User: The target is a cyclophilin TM1367-like domain-containing protein from Actinomycetes, possibly a single domain of it: MAKIVITGDRLTVELTAWEKTKAVHGDVTVPLGSVSEVAVVDHPLDAAKGLRAPGTSVPGVTKAGTWISGGERRFVLASRGERAVRITLTGGSHGNFDELVVAVEDPEARAAEIRTAAGR

The starting nanobody, numbered sequentially along its chain, is: QVQLVESGGGSAQPGGSLRLSCAVSGSISDGARLGWFRQAPGKQRELVARIIRSIGYINYADSVKGRFTISRDNGWNTVYLQSNSLKPEDSAVYYCNVRQTGPGSAAPTHYWGQGTQVTVSS

Predicted starting complex, target first:
């Protein structure tokens, strides 16, 4: 399962080797100051909407990779029955993520850690 | 449901000003993003300006920085775009937009107004 690591002024979603393969993506690092909202979501697979970049999509089962919808880029990493953190970013730049939806251990605790670190 | 109605469009001379208004009705979350997009003929719709309600963060497109100002009333019932130093390149249909995510939802919903035409003579 992916891990949230906060180091200095950056937030990193560390992926396992298997998760990197499924998502066709390395670890995701964003400025901590770019975090605008953090929430826990019960149905993270619903975040995978729009055009999909290379990655994994088994409808109703697992989603891993990048989705583009409504001019936004969203990184989704979750499987059926998992709860996730949704991290919304100030975004707006080409190629940068606008949102991260990632299944993690103990998502309430992770969300609280991110909010505290980002001043939210 | 969120409903959006734009007003204040019209014609202007180069260097002129227009103030666009967007009446917002319905339930707006603290995490909502409210703002303005525009679309000129033959072009894709583009962000002009937006404000993130919860933190007050504002984005402007580079093409409008220093000329356009987004603002709102205290109750978030109206969002404004003060458009100064207008250029012919600013001619477009301007759309009010609200982006928000419902409680427990994994993905946002976008709400759009009908649009208001801004025409700056060449």
């Amino acid at each position: 399962m992916a891990k949230i690591v906060i180091t200095g002024d950056r937030l990193t979603v560390e992926l396992t080797a298997w998760e990197k393969t499924k998502a066709v993506h390395g670890d995701v690092t964003v400025p901590l100051g770019s975090v605008s909202e953090v929430a826990v979501v019960d149905h993270p697979l619903d975040a995978a909407k729009g055009l999909r970049a290379p990655g994994t999509s088994v409808p109703g089962v697992t989603k891993a990779g990048t989705w583009i919808s409504g001019g936004e880029r969203r990184f989704v990493l979750a499987s059926r029955g998992e709860r996730a953190v949704r991290i919304t970013l100030t975004g707006g730049s080409h190629g940068n993520f606008d949102e991260l939806v990632v299944a993690v251990e103990d998502p309430e605790a992770r969300a609280a850690e991110i909010r505290t670190a980002a001043g939210r | 449901q969120v409903q959006l109605v734009e007003s204040g469009g019209g014609s202007a001379q180069p260097g002129g000003s227009l103030r666009l208004s967007c009446a917002v009705s319905g339930s707006i979350s603290d995490g909502a993003r409210l703002g303005w997009f525009r679309q000129a003929p033959g072009k894709q719709r583009e962000l002009v300006a937006r404000i993130i309600r919860s933190i007050g963060y504002i984005n402007y497109a580079d093409s409008v920085k220093g000329r356009f100002t987004i603002s709102r009333d205290n109750g978030w019932n109206t969002v404004y775009l003060q458009s100064n130093s207008l250029k012919p390149e600013d001619s477009a249909v301007y759309y009010c937009n609200v982006r928000q995510t419902g409680p427990g939802s994994a993905a946002p919903t976008h709400y759009w107004g009908q649009g208001t035409q801004v025409t700056v003579s060449s």

Advisor: All structures and binding effects discussed here are computed predictions, not measurements.

User: What does P108E do in the binder's CDR3?

Advisor: Predicted affinity falls sharply. Pro108 rests against the target's Arg74, and with glutamate there is no reliable model of the complex. Although an acid might seem to suit arginine, it may be repelled by the target's nearby Glu72 and Glu99, or the loop may need proline's rigidity.

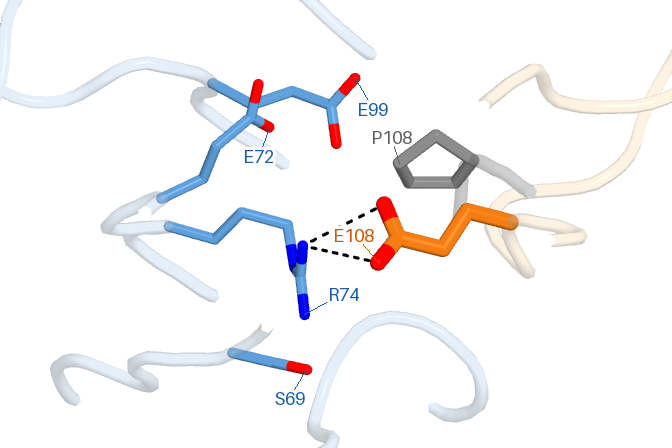
P108E is shown beside the target's Ser69, Glu72, Arg74 and Glu99, with the old side chain gray, the new one orange and target residues blue. In every panel, a dashed line is a polar contact in that particular model; the text counts only contacts that most of the models share.

User: What about N59Y/P108F, in CDR2 and CDR3?

Advisor: The pair is predicted to be strongly deleterious. Asn59 only grazes the target's Thr90 and Gly91, whereas Tyr59 lies against Gly92 and hydrogen-bonds to its backbone. Phe108 reaches the target's Lys49 as well as Arg74. The binder's Arg33 trades its hydrogen bond to target Ser36 for salt bridges with Glu72 and Asp98. The bulky rings may shift the fit, but neither can be blamed individually.

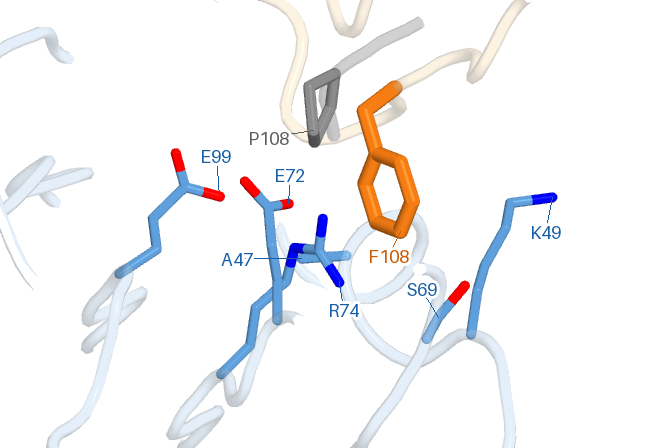
P108F is shown with the target's Ala47, Lys49, Ser69, Glu72, Arg74 and Glu99.

User: And S105A, in CDR3?

Advisor: It is predicted to be neutral. Both residues hydrogen-bond to the target's Arg86 through their backbone, which needs no serine hydroxyl. The starting design remains the running best.

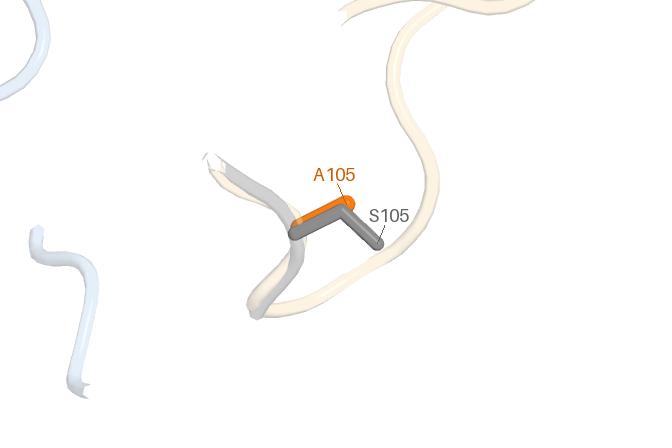
S105A is shown with no target residue close enough to be drawn.

User: How does Y57F fare in CDR2?

Advisor: This substitution is expected to reduce affinity. Either ring sits against the target's Thr90, so the contacts do not explain the cost of removing the hydroxyl.

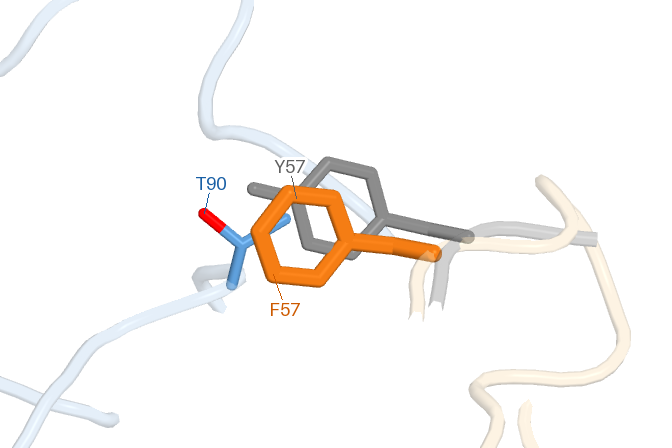
Y57F is shown next to the target's Thr90.

User: What happens with H110Y, in CDR3?

Advisor: Predicted affinity rises, and this variant becomes the running best. His110 hardly reaches the target's Glu72. Tyrosine covers Ser69, Gly70 and Glu72 and hydrogen-bonds to Glu72, Arg74 and the Ser69 backbone. The binder's Arg50 also gains a salt bridge with target Glu72. The larger ring probably fills space that histidine leaves open.

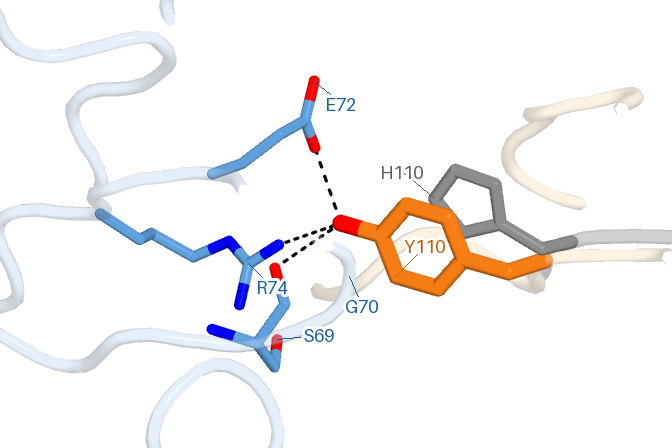
H110Y is shown with the target's Ser69, Gly70, Glu72 and Arg74.

User: And Y110N at that position?

Advisor: A large drop in affinity is predicted. The tyrosine's contacts give way to a complex that cannot be modelled with confidence. Asparagine can form hydrogen bonds, but it is probably too small to cover this patch.

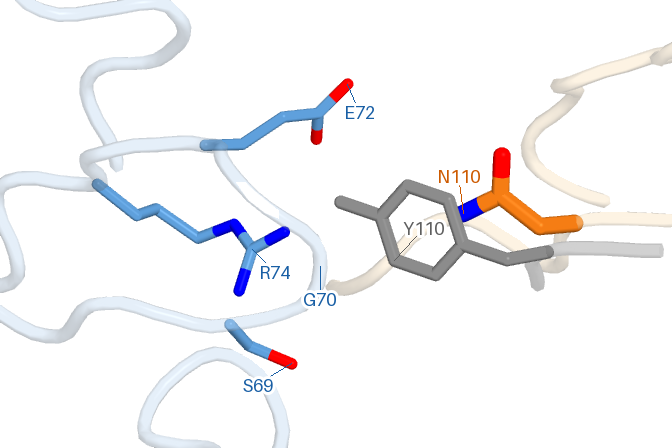
Y110N is shown with the target's Ser69, Gly70, Glu72 and Arg74.

User: What does G31T/Y110F do?

Advisor: Together they are expected to enhance affinity, giving a new running best. In CDR1, Gly31 barely meets the target's Glu37, while threonine supplies a side chain that presses against it. Phe110 loses tyrosine's hydrogen bonds but still covers the target's Ser69, Gly70 and Glu72, so those bonds appear dispensable. This variant alone cannot apportion the gain.

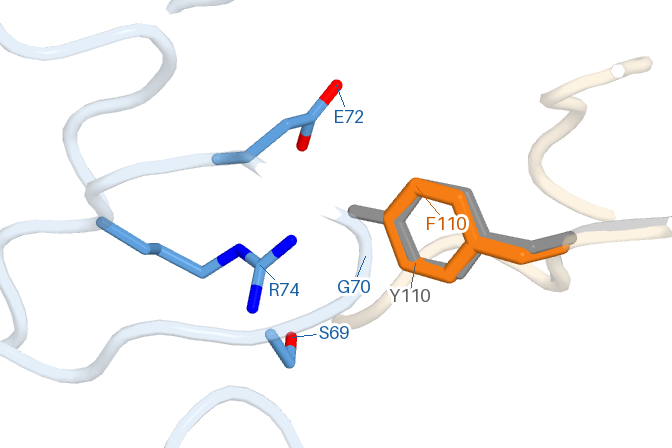
Y110F is shown with the target's Ser69, Gly70, Glu72 and Arg74.

User: How about S54E/R99F, in CDR2 and CDR3?

Advisor: Predicted affinity falls steeply. Ser54 only brushes the target's Ser36, but the binder's Arg99 forms salt bridges with target Glu72 and Glu99, despite the like charge of nearby Arg74. The variant has no dependable modelled pose. Losing those bridges is a plausible cause, though the added acid at 54 could also contribute.

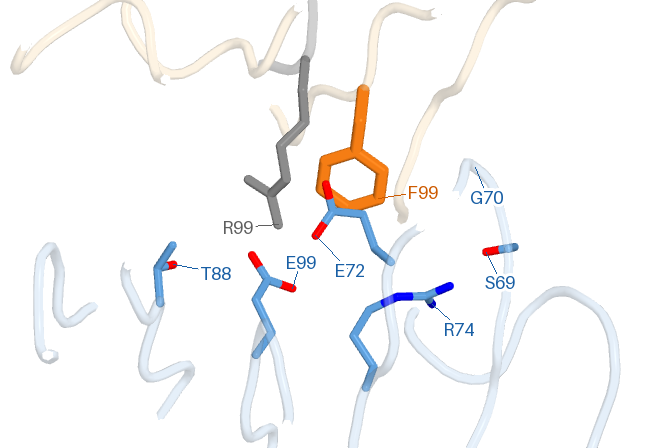
R99F is shown with the target's Ser69, Gly70, Glu72, Arg74, Thr88 and Glu99.

User: What is the effect of S105G?

Advisor: Predicted affinity is essentially unchanged, so the running best keeps serine. Glycine preserves the backbone hydrogen bond to the target's Arg86. Elsewhere, the binder's Ala106 leaves target Pro44, while its Ile52 regains a contact with target Ser36.

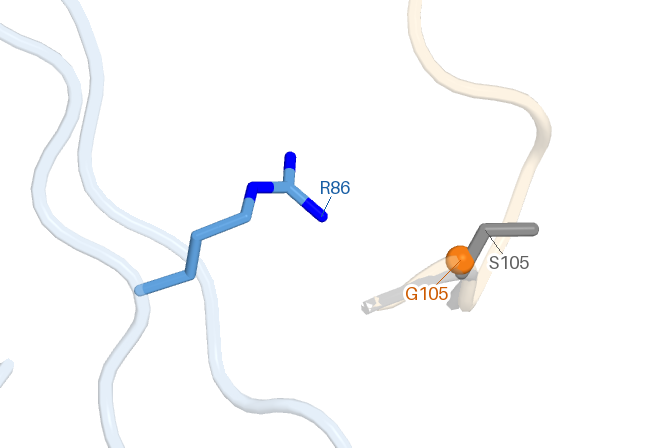
S105G is shown beside the target's Arg86.

User: And S105A, now alongside Thr31 and Phe110?

Advisor: Here it is predicted to be strongly deleterious. Ala105 settles against the target's Val41 and Pro44, and the binder's Gly104 takes over the backbone bond to Arg86. In CDR2, Arg50 loses its salt bridges with target Glu72 and Asp98, and Asn59 loses its bond to the Gly91 backbone. Since the same substitution is neutral in the starting design, the cost may reflect a loop shift in this background.

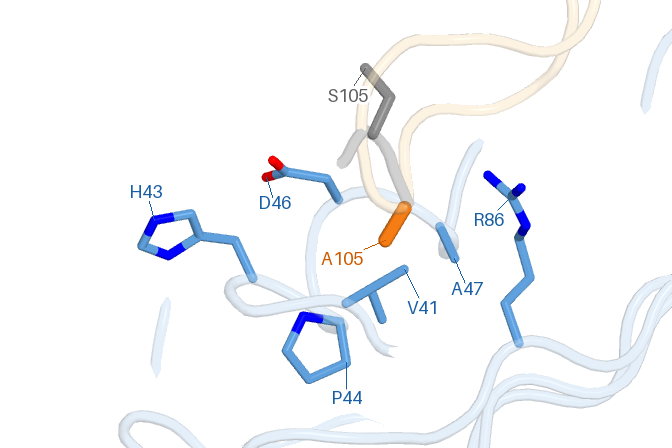
S105A is shown with the target's Val41, His43, Pro44, Asp46, Ala47 and Arg86.

User: What does F110Y do to the running best?

Advisor: It is predicted to be neutral, and phenylalanine stays. Tyrosine covers the same patch and restores hydrogen bonds to the target's Ser69, Glu72 and Arg74, which may only repay the cost of shedding water. With the two rings equivalent here, the earlier predicted gain most likely comes from G31T.

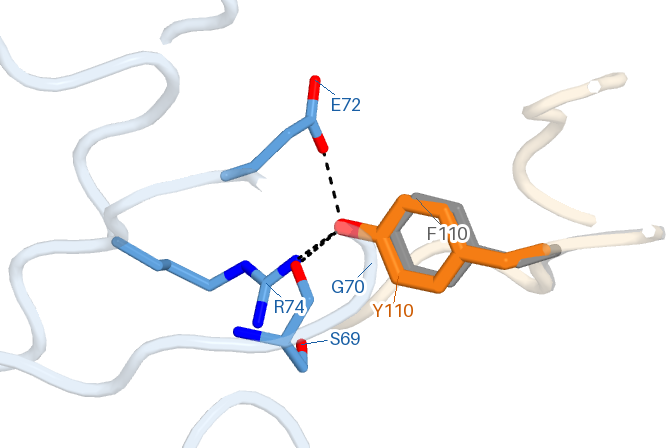
F110Y is shown with the target's Ser69, Gly70, Glu72 and Arg74.

User: What about Y57P?

Advisor: Predicted affinity falls. Tyr57 leans on the target's Thr90, whereas proline makes no lasting contact. The binder's Ile58 meets Thr90 instead, Ile52 loses it, and Arg50 loses its salt bridge with target Glu72. Proline may distort CDR2, and as phenylalanine also falls short, the position seems to favor the whole tyrosine side chain.

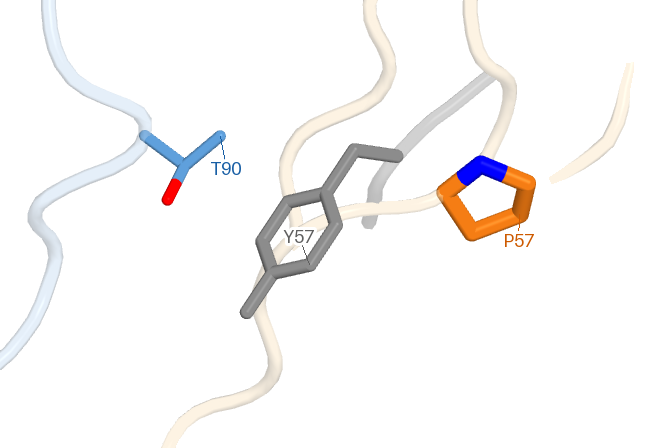
Y57P is shown next to the target's Thr90.

User: How does T101V/S105A fare in CDR3?

Advisor: No appreciable change in affinity is predicted. Val101 lies against the target's Arg86 as threonine does, while Ala105 gives up the backbone bond and only skims Val41 and Arg86. The binder's Arg50 again loses both salt bridges, so that loss alone cannot account for the earlier drop with S105A. The contacts leave it unclear why this pair is tolerated.

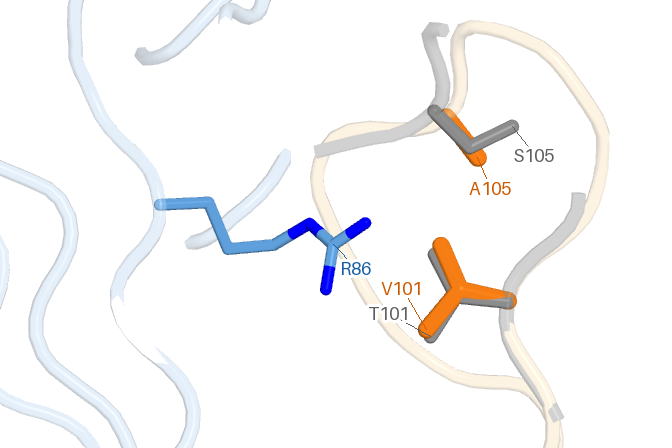
T101V/S105A is shown beside the target's Arg86.

User: And T101V by itself?

Advisor: This is also predicted to be neutral. Valine has nearly threonine's shape and keeps the contact with the target's Arg86, suggesting that the hydroxyl matters little.

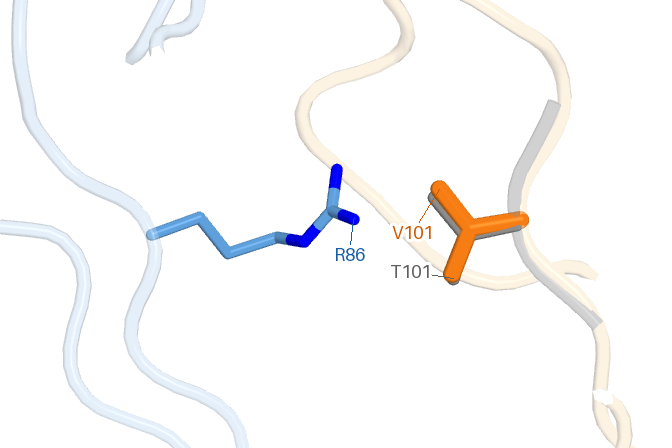
T101V is shown beside the target's Arg86.

User: What about T101V/F110Y?

Advisor: Predicted affinity holds level, as with each substitution alone, and the running best is unchanged. Val101 keeps threonine's contact with the target's Arg86, and Tyr110 adds its hydrogen bonds to Ser69, Glu72 and Arg74 over the patch phenylalanine covers.

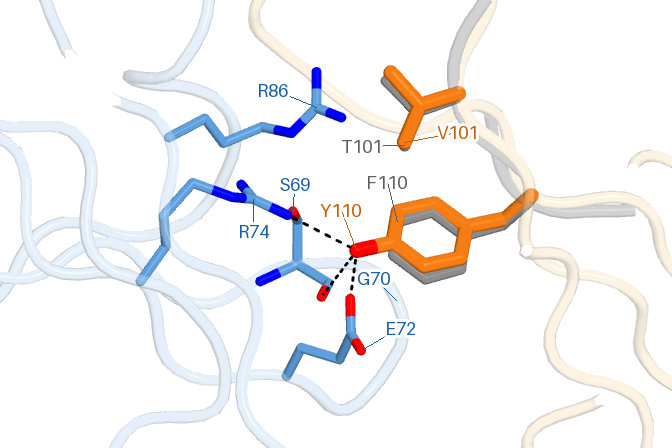
T101V/F110Y is shown with the target's Ser69, Gly70, Glu72, Arg74 and Arg86.

User: Which design is best overall?

Advisor: The one carrying G31T/H110F relative to the start, with a confidently modelled interface and much higher predicted affinity: QVQLVESGGGSAQPGGSLRLSCAVSGSISDTARLGWFRQAPGKQRELVARIIRSIGYINYADSVKGRFTISRDNGWNTVYLQSNSLKPEDSAVYYCNVRQTGPGSAAPTFYWGQGTQVTVSS

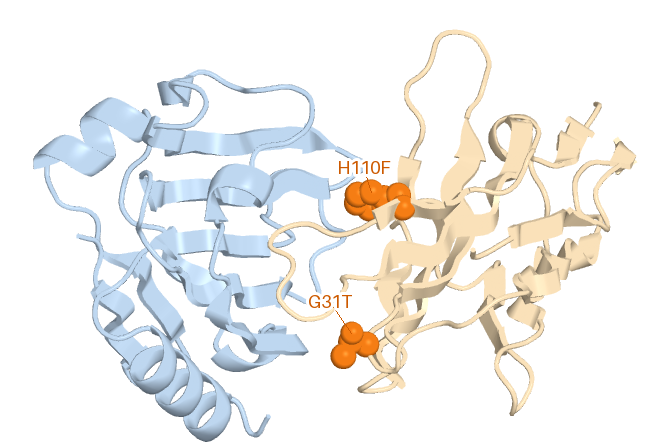
The whole final complex is shown with the target pale blue, the binder pale orange and the side chains that differ from the start as orange spheres.

User: What does this target want from a binder?

Advisor: The predictions favor phenylalanine or tyrosine at binder position 110, covering the target's Ser69, Gly70 and Glu72, and probably threonine at 31, against Glu37. They also favor Tyr57 against target Thr90 and Pro108 against Arg74. Position 101 accepts threonine or valine beside target Arg86, while serine or glycine at 105 preserves the backbone bond to it.

The modelled interface also rests on binder arginines, none tested alone: Arg99 pairs with the target's Glu72 and Glu99, Arg50 with Glu72 and Asp98, and Arg33 hydrogen-bonds to Ser36 and the Leu89 backbone.

The predictions argue against asparagine at 110, glutamate at 108, phenylalanine or proline at 57, and the pairs N59Y/P108F and S54E/R99F. Alanine at 105 is risky because its effect depends on the surrounding sequence.